A histidine, the only ring-bearing residue of the site, sits on a helical surface of a copper chaperone from Cytophagales, alongside aliphatic side chains, small polar groups and lysines. This protein, possibly shown as a single domain, is the target of a nanobody. All structures and binding effects here are computed predictions, and experiments might show otherwise.

Target sequence: METIKLTIPNMKSSHCQMTVTNVVKLVGGNIKSIGPAEVEIELINGSMKKEIINAIEKAGYVVVND

Starting nanobody: EVQLVESGGGLVQPGGSLTLSCAASGFTFSDDPSAWYRQAPGKKRELVAAILDVRLIFYMDSVKGRFTISRDNAKNSVYLQMNSLRAEDTAVYYCARIEQDNPLRFSWGQGTLVTVSS

In silico complex, binder last:
Amino acid sequence: METIKLTIPNMKSSHCQMTVTNVVKLVGGNIKSIGPAEVEIELINGSMKKEIINAIEKAGYVVVND
Amino acid sequence: EVQLVESGGGLVQPGGSLTLSCAASGFTFSDDPSAWYRQAPGKKRELVAAILDVRLIFYMDSVKGRFTISRDNAKNSVYLQMNSLRAEDTAVYYCARIEQDNPLRFSWGQGTLVTVSS
């Protein structure tokens, strides 16, 4: 289990947060917390990080990496 | 309680087509995120296609251009149109729905087998 924190500047509203939550869940991530511009995700392993970020970006959200 | 029932699986030759259906009972799909996953023997279940919002659709790279996910809210159903099928598409296909009221929970169907073989 690994926990990552992502900053997503254009994820501000509750609708945006729900969309990112659903995207993360669809690709196998577990949401630990989510709020304006920030999300913490629990991963089974680090190889999932790229897949999750790609899915979030496909949904139209910018992930500020690192 | 929501139940999901997949149908449309079967044996098909390479290059053939199948349409999978997923009907919900006891609840409406509405705008809930829905997806198709598949699991081949000895492999992990993998996301094939998802329809989140009305406009947000995901496909895994190997099925883009060949598979199409759609939703018909009037029939409370989600569909997966599979064209140009290949042997590597052989798997049990599962319909899934993310519960909006309980985001930690998926509703899953029993699965429908798709076999692509000469």

Numbering is sequential along each chain and follows no antibody scheme. Target residues are labelled as such, and all others belong to the binder.

The first variant carries P103->T in CDR3. The starting design has no reliable pose, so the proline's contacts are unknown. Predicted affinity increases greatly, and the variant becomes the running best. T103 makes no lasting contact with the target, so the benefit may be indirect, perhaps because removing the proline ring frees the loop backbone.

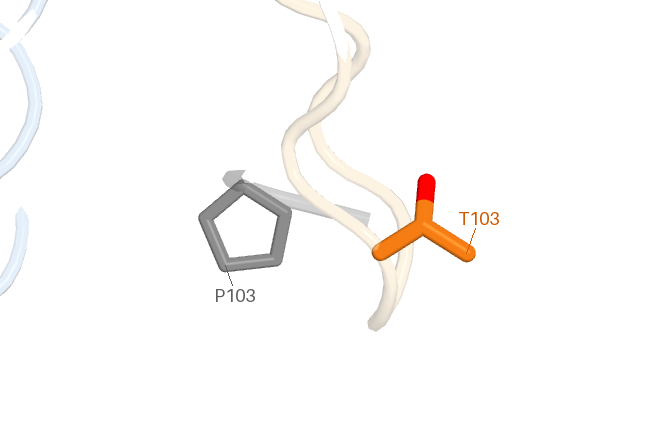
P103->T is shown with the old binder laid onto the new pose, old side chain gray and new orange; target residues, blue in close-ups, are too distant to appear. Each close-up shows one of several predicted models, with close polar atoms joined by dashes; a bond that most other predictions lack is treated as absent in the text.

The next variant combines L52->V, D53->N and F58->L in CDR2. L52 rests on target L26, D53 has no steady partner, and F58 lies against target V23, A55 and K58. The combination is predicted to bind more tightly and is carried forward. V52 now meets target V23, N53 hydrogen-bonds to target T19, and L58 keeps target V23 and K58, while framework D61 gains a salt bridge to that lysine. Smaller hydrophobic side chains may let the polar groups settle into place, though no mutation can be credited alone.

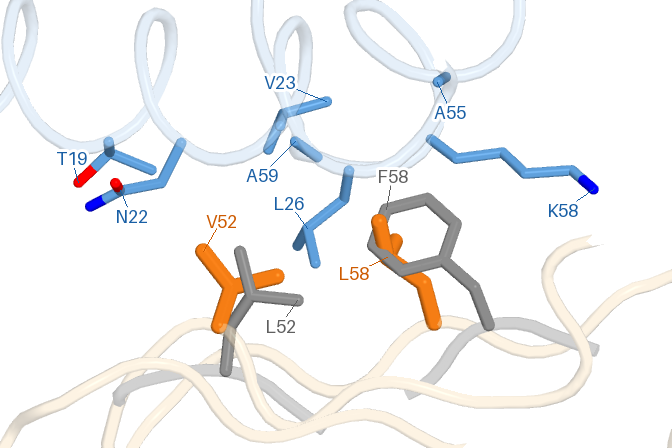
F58->L and L52->V appear among target T19, V23, L26, A55 and K58.

N53->S, Q100->S and L104->I are applied together. N53 and Q100 hydrogen-bond to target T19 and N22, respectively, while L104 touches target M18 and K25 and forms a backbone hydrogen bond to the latter. The variant underperforms badly in silico. Neither serine finds a partner, I104 only leans on target K25, and A50 and F106 lose target L26 and K25, respectively. Serine is probably too short to replace these amides, although the branching of isoleucine may also disturb the loop.

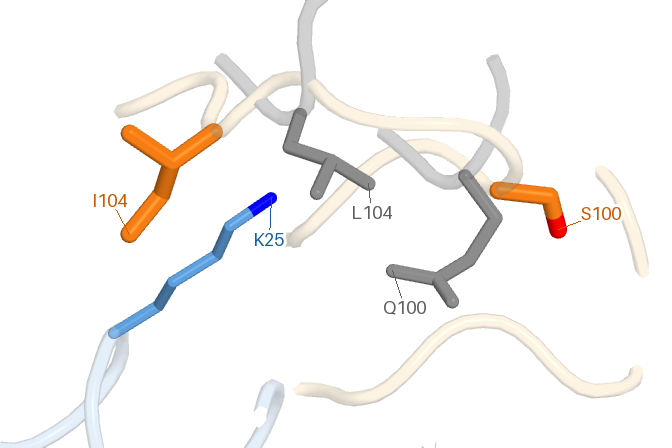
L104->I and Q100->S are drawn with target K25, the old binder overlaid on the new pose.

F106->E replaces a CDR3 ring that covers target K25 and L26. The mutation is computed to be unfavorable. E106 only grazes target K25, and A50 parts from target L26. No salt bridge appears, which suggests that the lysine serves here mainly as a hydrocarbon surface.

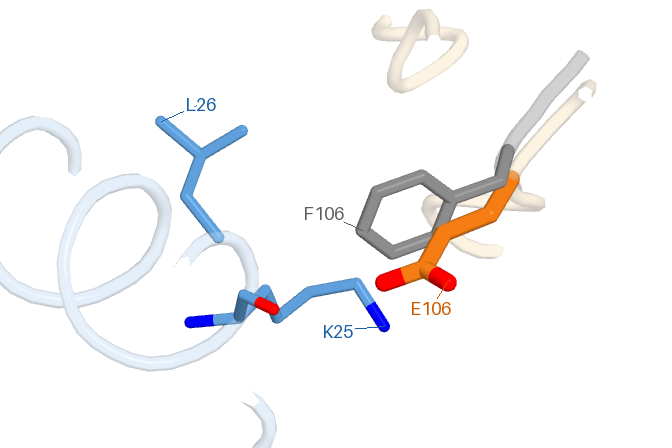
F106->E is seen beside target K25 and L26.

V52->I, I98->L and F106->L exchange one set of hydrophobic residues for another. In the running best, V52 touches target V23, and both I98 and F106 touch target K25 and L26. Predicted affinity decreases. I52 and L98 keep their partners, L98 adds target N22 and L58 adds target A59, but L106 scarcely reaches the helix and A50 loses target L26. Removal of the broad aromatic face is a plausible cause.

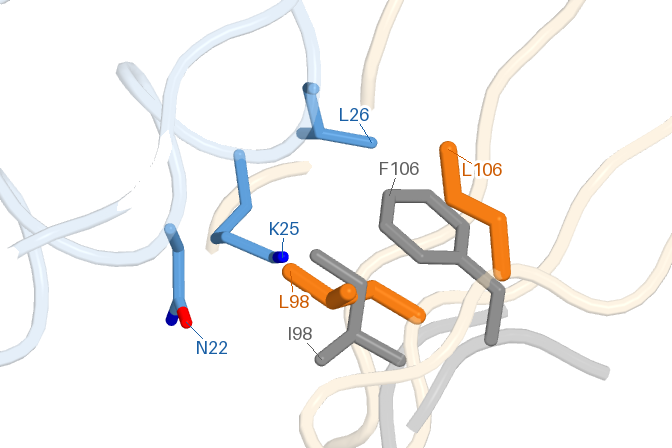
I98->L and F106->L are shown with target N22, K25 and L26.

I98->L returns alongside D31->N and S34->M in CDR1, where neither original residue engages the target. Predicted binding is essentially unchanged, and the running best stays. N31 and M34 remain unengaged, L98 again adds target N22, and A50 again loses target L26. Leucine thus seems tolerated at position 98, and the lost A50 contact is unlikely to explain the preceding setbacks by itself.

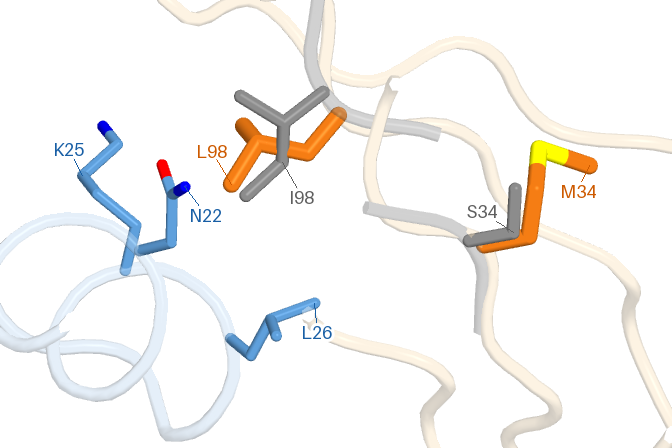
I98->L and S34->M are pictured with target N22, K25 and L26.

Another variant pairs V54->A and L56->V in CDR2 with N102->E in CDR3. Of the original residues, only L56 has a steady contact, with target A59. This variant outperforms the running best in silico and replaces it. V56 still touches target A59, while A54 and E102 have no consistent partners, so the contacts do not explain the gain.

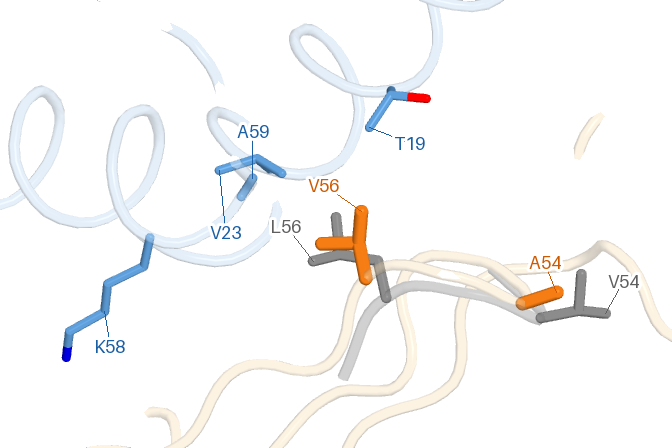
L56->V and V54->A appear with target T19, V23, K58 and A59.

P33->Y, Q100->L and L104->D involve CDR1 and CDR3. P33 rests against target N22, Q100 hydrogen-bonds to it, and L104 holds target K25 through both backbone and side chain. The set is predicted to destabilize the complex severely, and no reliable pose remains. Added bulk, a lost amide and a charge at a hydrophobic contact could each contribute.

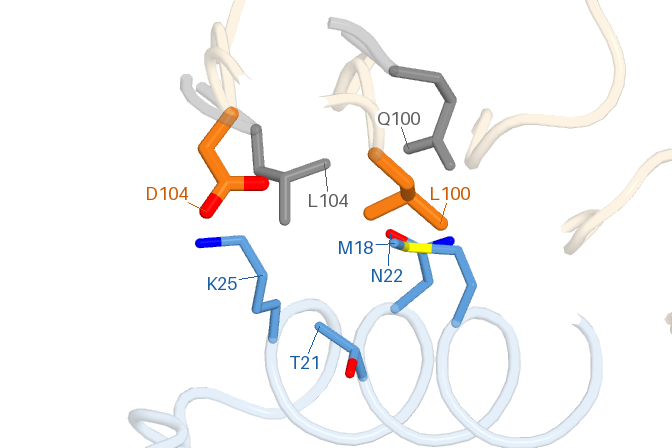
L104->D and Q100->L are placed on the earlier pose, with target M18, T21, N22 and K25.

V52->I, L58->I and L104->T each install a beta-branched side chain. Beforehand, V52 touches target V23, L58 spans target V23, K58 and A59, and L104 holds target K25. The variant is predicted to bind much more weakly. Although I52 and V56 reach target T19, I58 loses target V23, T104 only brushes target K25, and I98 loses that lysine. Branching close to the backbone may reproduce the reach of leucine poorly at position 58, 104 or both.

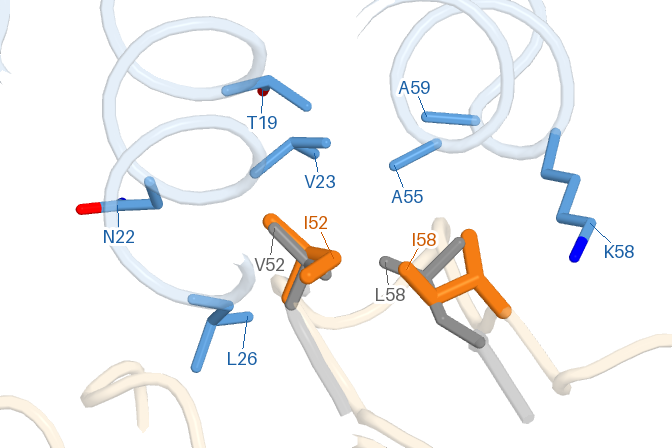
L58->I and V52->I are drawn among target T19, V23, K58 and A59.

E99->S alters a CDR3 residue with no steady target contact. The mutation is computed to be about neutral and is not retained. S99 is likewise unengaged, so the charge here appears to matter little.

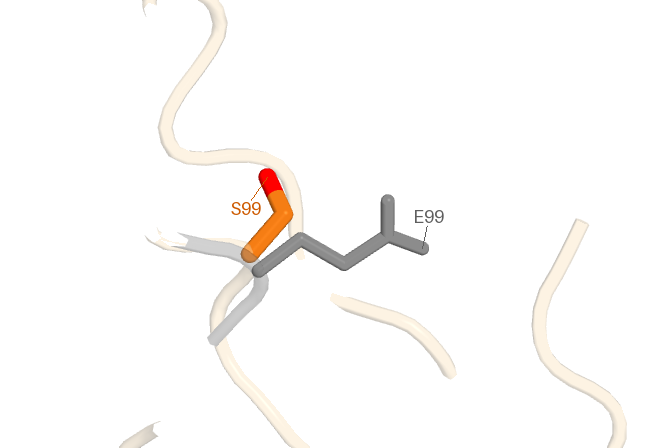
E99->S is shown with no target residue near enough to draw.

I98->H changes the neighboring side chain, which lies across target N22, K25 and L26. Predicted affinity decreases sharply. H98 keeps only target K25. Q100 loses its hydrogen bond to target N22, and target K25 loses both its bond to the L104 backbone and its contact with F106. An aliphatic residue at 98 probably seats the rest of CDR3 in a way that a flat, polar ring cannot.

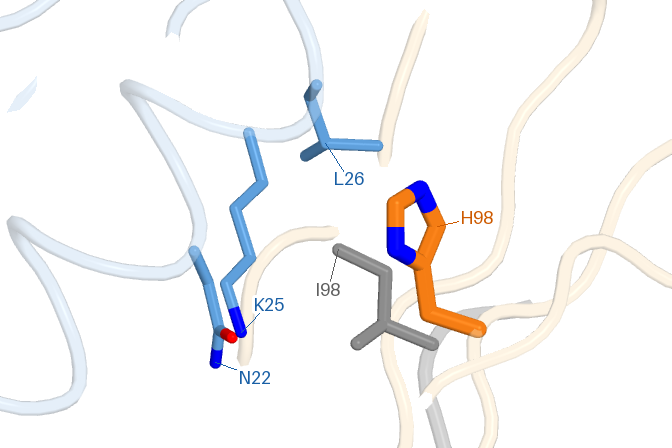
I98->H is seen with target N22, K25 and L26.

A50->Y, V56->W and Y59->D all fall in CDR2. A50 touches target L26, V56 touches target A59, and the Y59 backbone hydrogen-bonds to target K58. In silico, the variant underperforms by a wide margin. Y50 contacts target V23 and L26, Y50 and W56 hydrogen-bond to the backbones of target A55 and A59, respectively, and L47 gains target V27. D59 keeps the backbone bond, but L58 loses target V23. These mostly added contacts explain the result poorly, though the large rings may distort the fit.

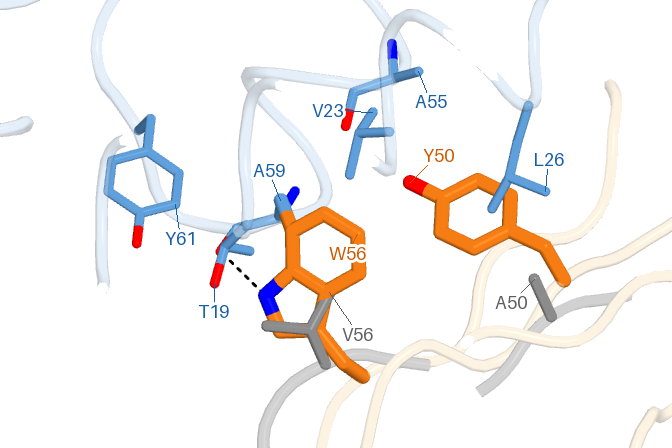
V56->W and A50->Y appear among target V23, L26, A55 and A59.

V56->P acts alone on the residue facing target A59. It is computed to be strongly unfavorable. P56 has no stable contact, I57 takes over target V23 from L58, and target K58 loses both the Y59 backbone bond and the D61 salt bridge. The constrained backbone of proline likely displaces the segment that follows it.

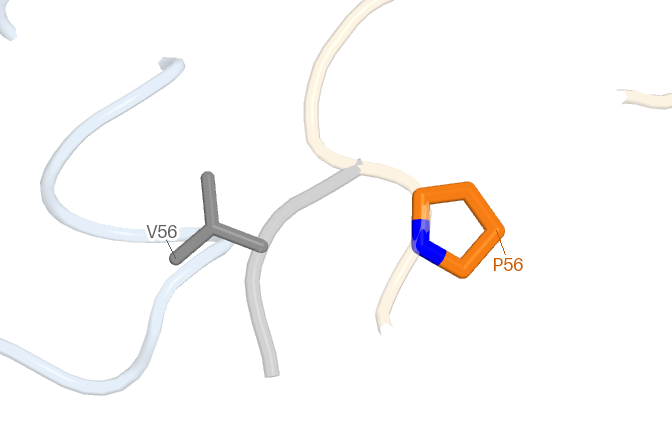
V56->P is shown with the old binder on the new pose and no target residue within drawing range.

V52->W, L58->Y and I98->L come next. V52 and L58 share target V23, L58 also meets target K58 and A59, and I98 spans target N22, K25 and L26. Binding is predicted to be far weaker, and the complex has no dependable pose. Since L98 seems tolerated in an earlier variant, crowding by one or both aromatic rings is the likelier cause.

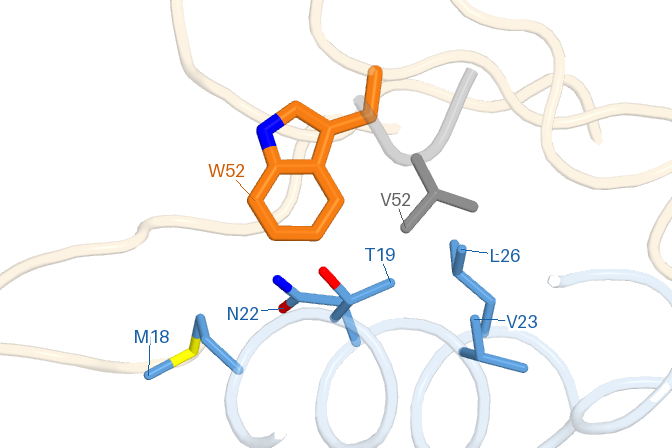
V52->W is overlaid on the earlier pose, with target M18, T19, N22, V23 and L26.

F29->V, V56->L and L104->G span all three loops. F29 has no steady partner, V56 meets target A59, and L104 holds target K25. The mutations are predicted to destabilize the complex. V29 stays unengaged and L56 keeps its contact, while G104 preserves the backbone hydrogen bond but has no side chain to lay against the lysine. That loss is a plausible cost, although the other mutations may share in it.

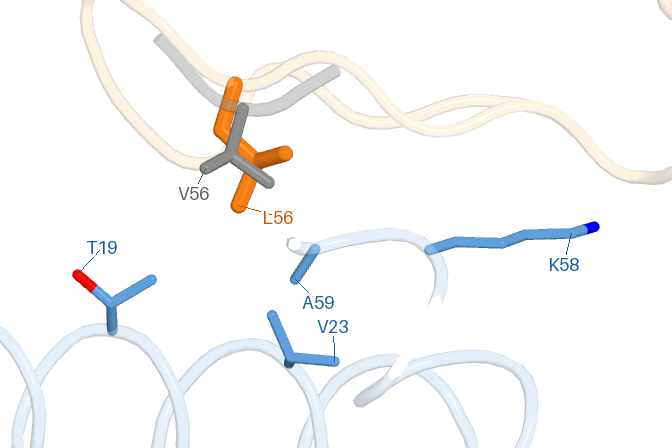
V56->L is pictured with target T19, V23, K58 and A59.

L58->M, I98->Y and F106->Y affect both target helices. L58 contacts target V23, K58 and A59, while I98 and F106 cover target K25 and L26, with I98 also reaching target N22. Predicted affinity decreases steeply, and no trustworthy pose emerges. A ring at 98 may again be at fault, as with histidine, but the effects cannot be separated.

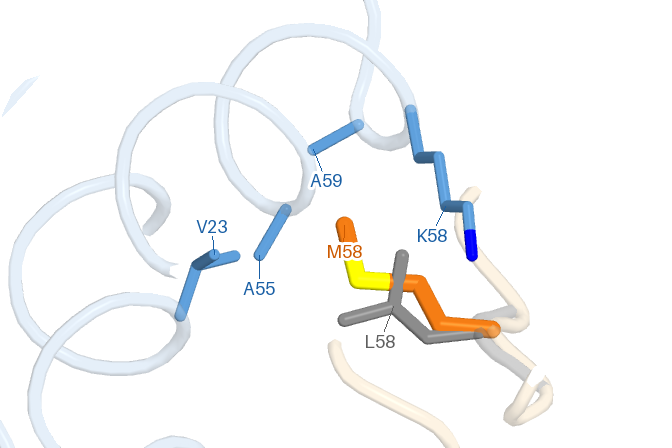
L58->M is set on the earlier pose, with target V23, A55, K58 and A59.

The overall best design carries P103->T, L52->V, D53->N, F58->L, V54->A, L56->V and N102->E. It is predicted to bind far more tightly than the start, and its interface is modelled with moderate confidence.

Final nanobody: EVQLVESGGGLVQPGGSLTLSCAASGFTFSDDPSAWYRQAPGKKRELVAAIVNARVILYMDSVKGRFTISRDNAKNSVYLQMNSLRAEDTAVYYCARIEQDETLRFSWGQGTLVTVSS

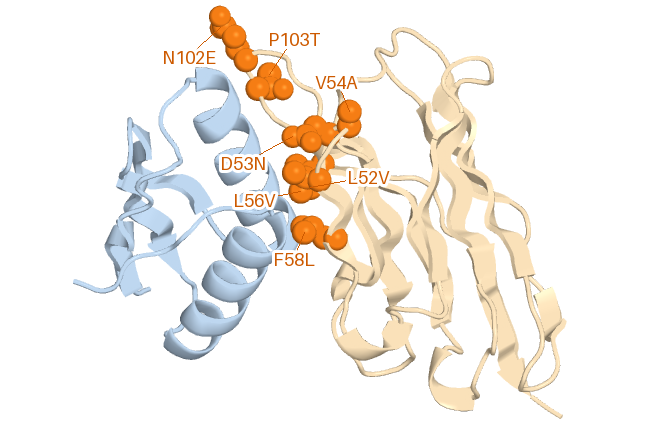
The whole complex shows the target in pale blue and the binder in pale orange, with side chains that differ from the start as orange spheres.

The predictions favor compact hydrophobic side chains around target V23, L26 and A59, supplied by L47, A50, V52, V56 and L58. Along target K25 and L26, they favor isoleucine or leucine at 98, leucine at 104 and phenylalanine at 106. Polar contacts complete the modelled interface: N53 bonds to target T19, Q100 to target N22 (which P33 also touches), Y37 to the backbone of target L26, and the L104 backbone to target K25. Target K58 is held by the Y59 backbone and the charge of D61.

The predictions disfavor proline at 56 or 103, histidine at 98 and glutamate at 106, each tested alone. Less certainly, because the evidence comes from combined mutations, they also disfavor large rings at the CDR2 hydrophobic contacts, loss of the amides at 53 and 100, and replacement of the leucine at 104.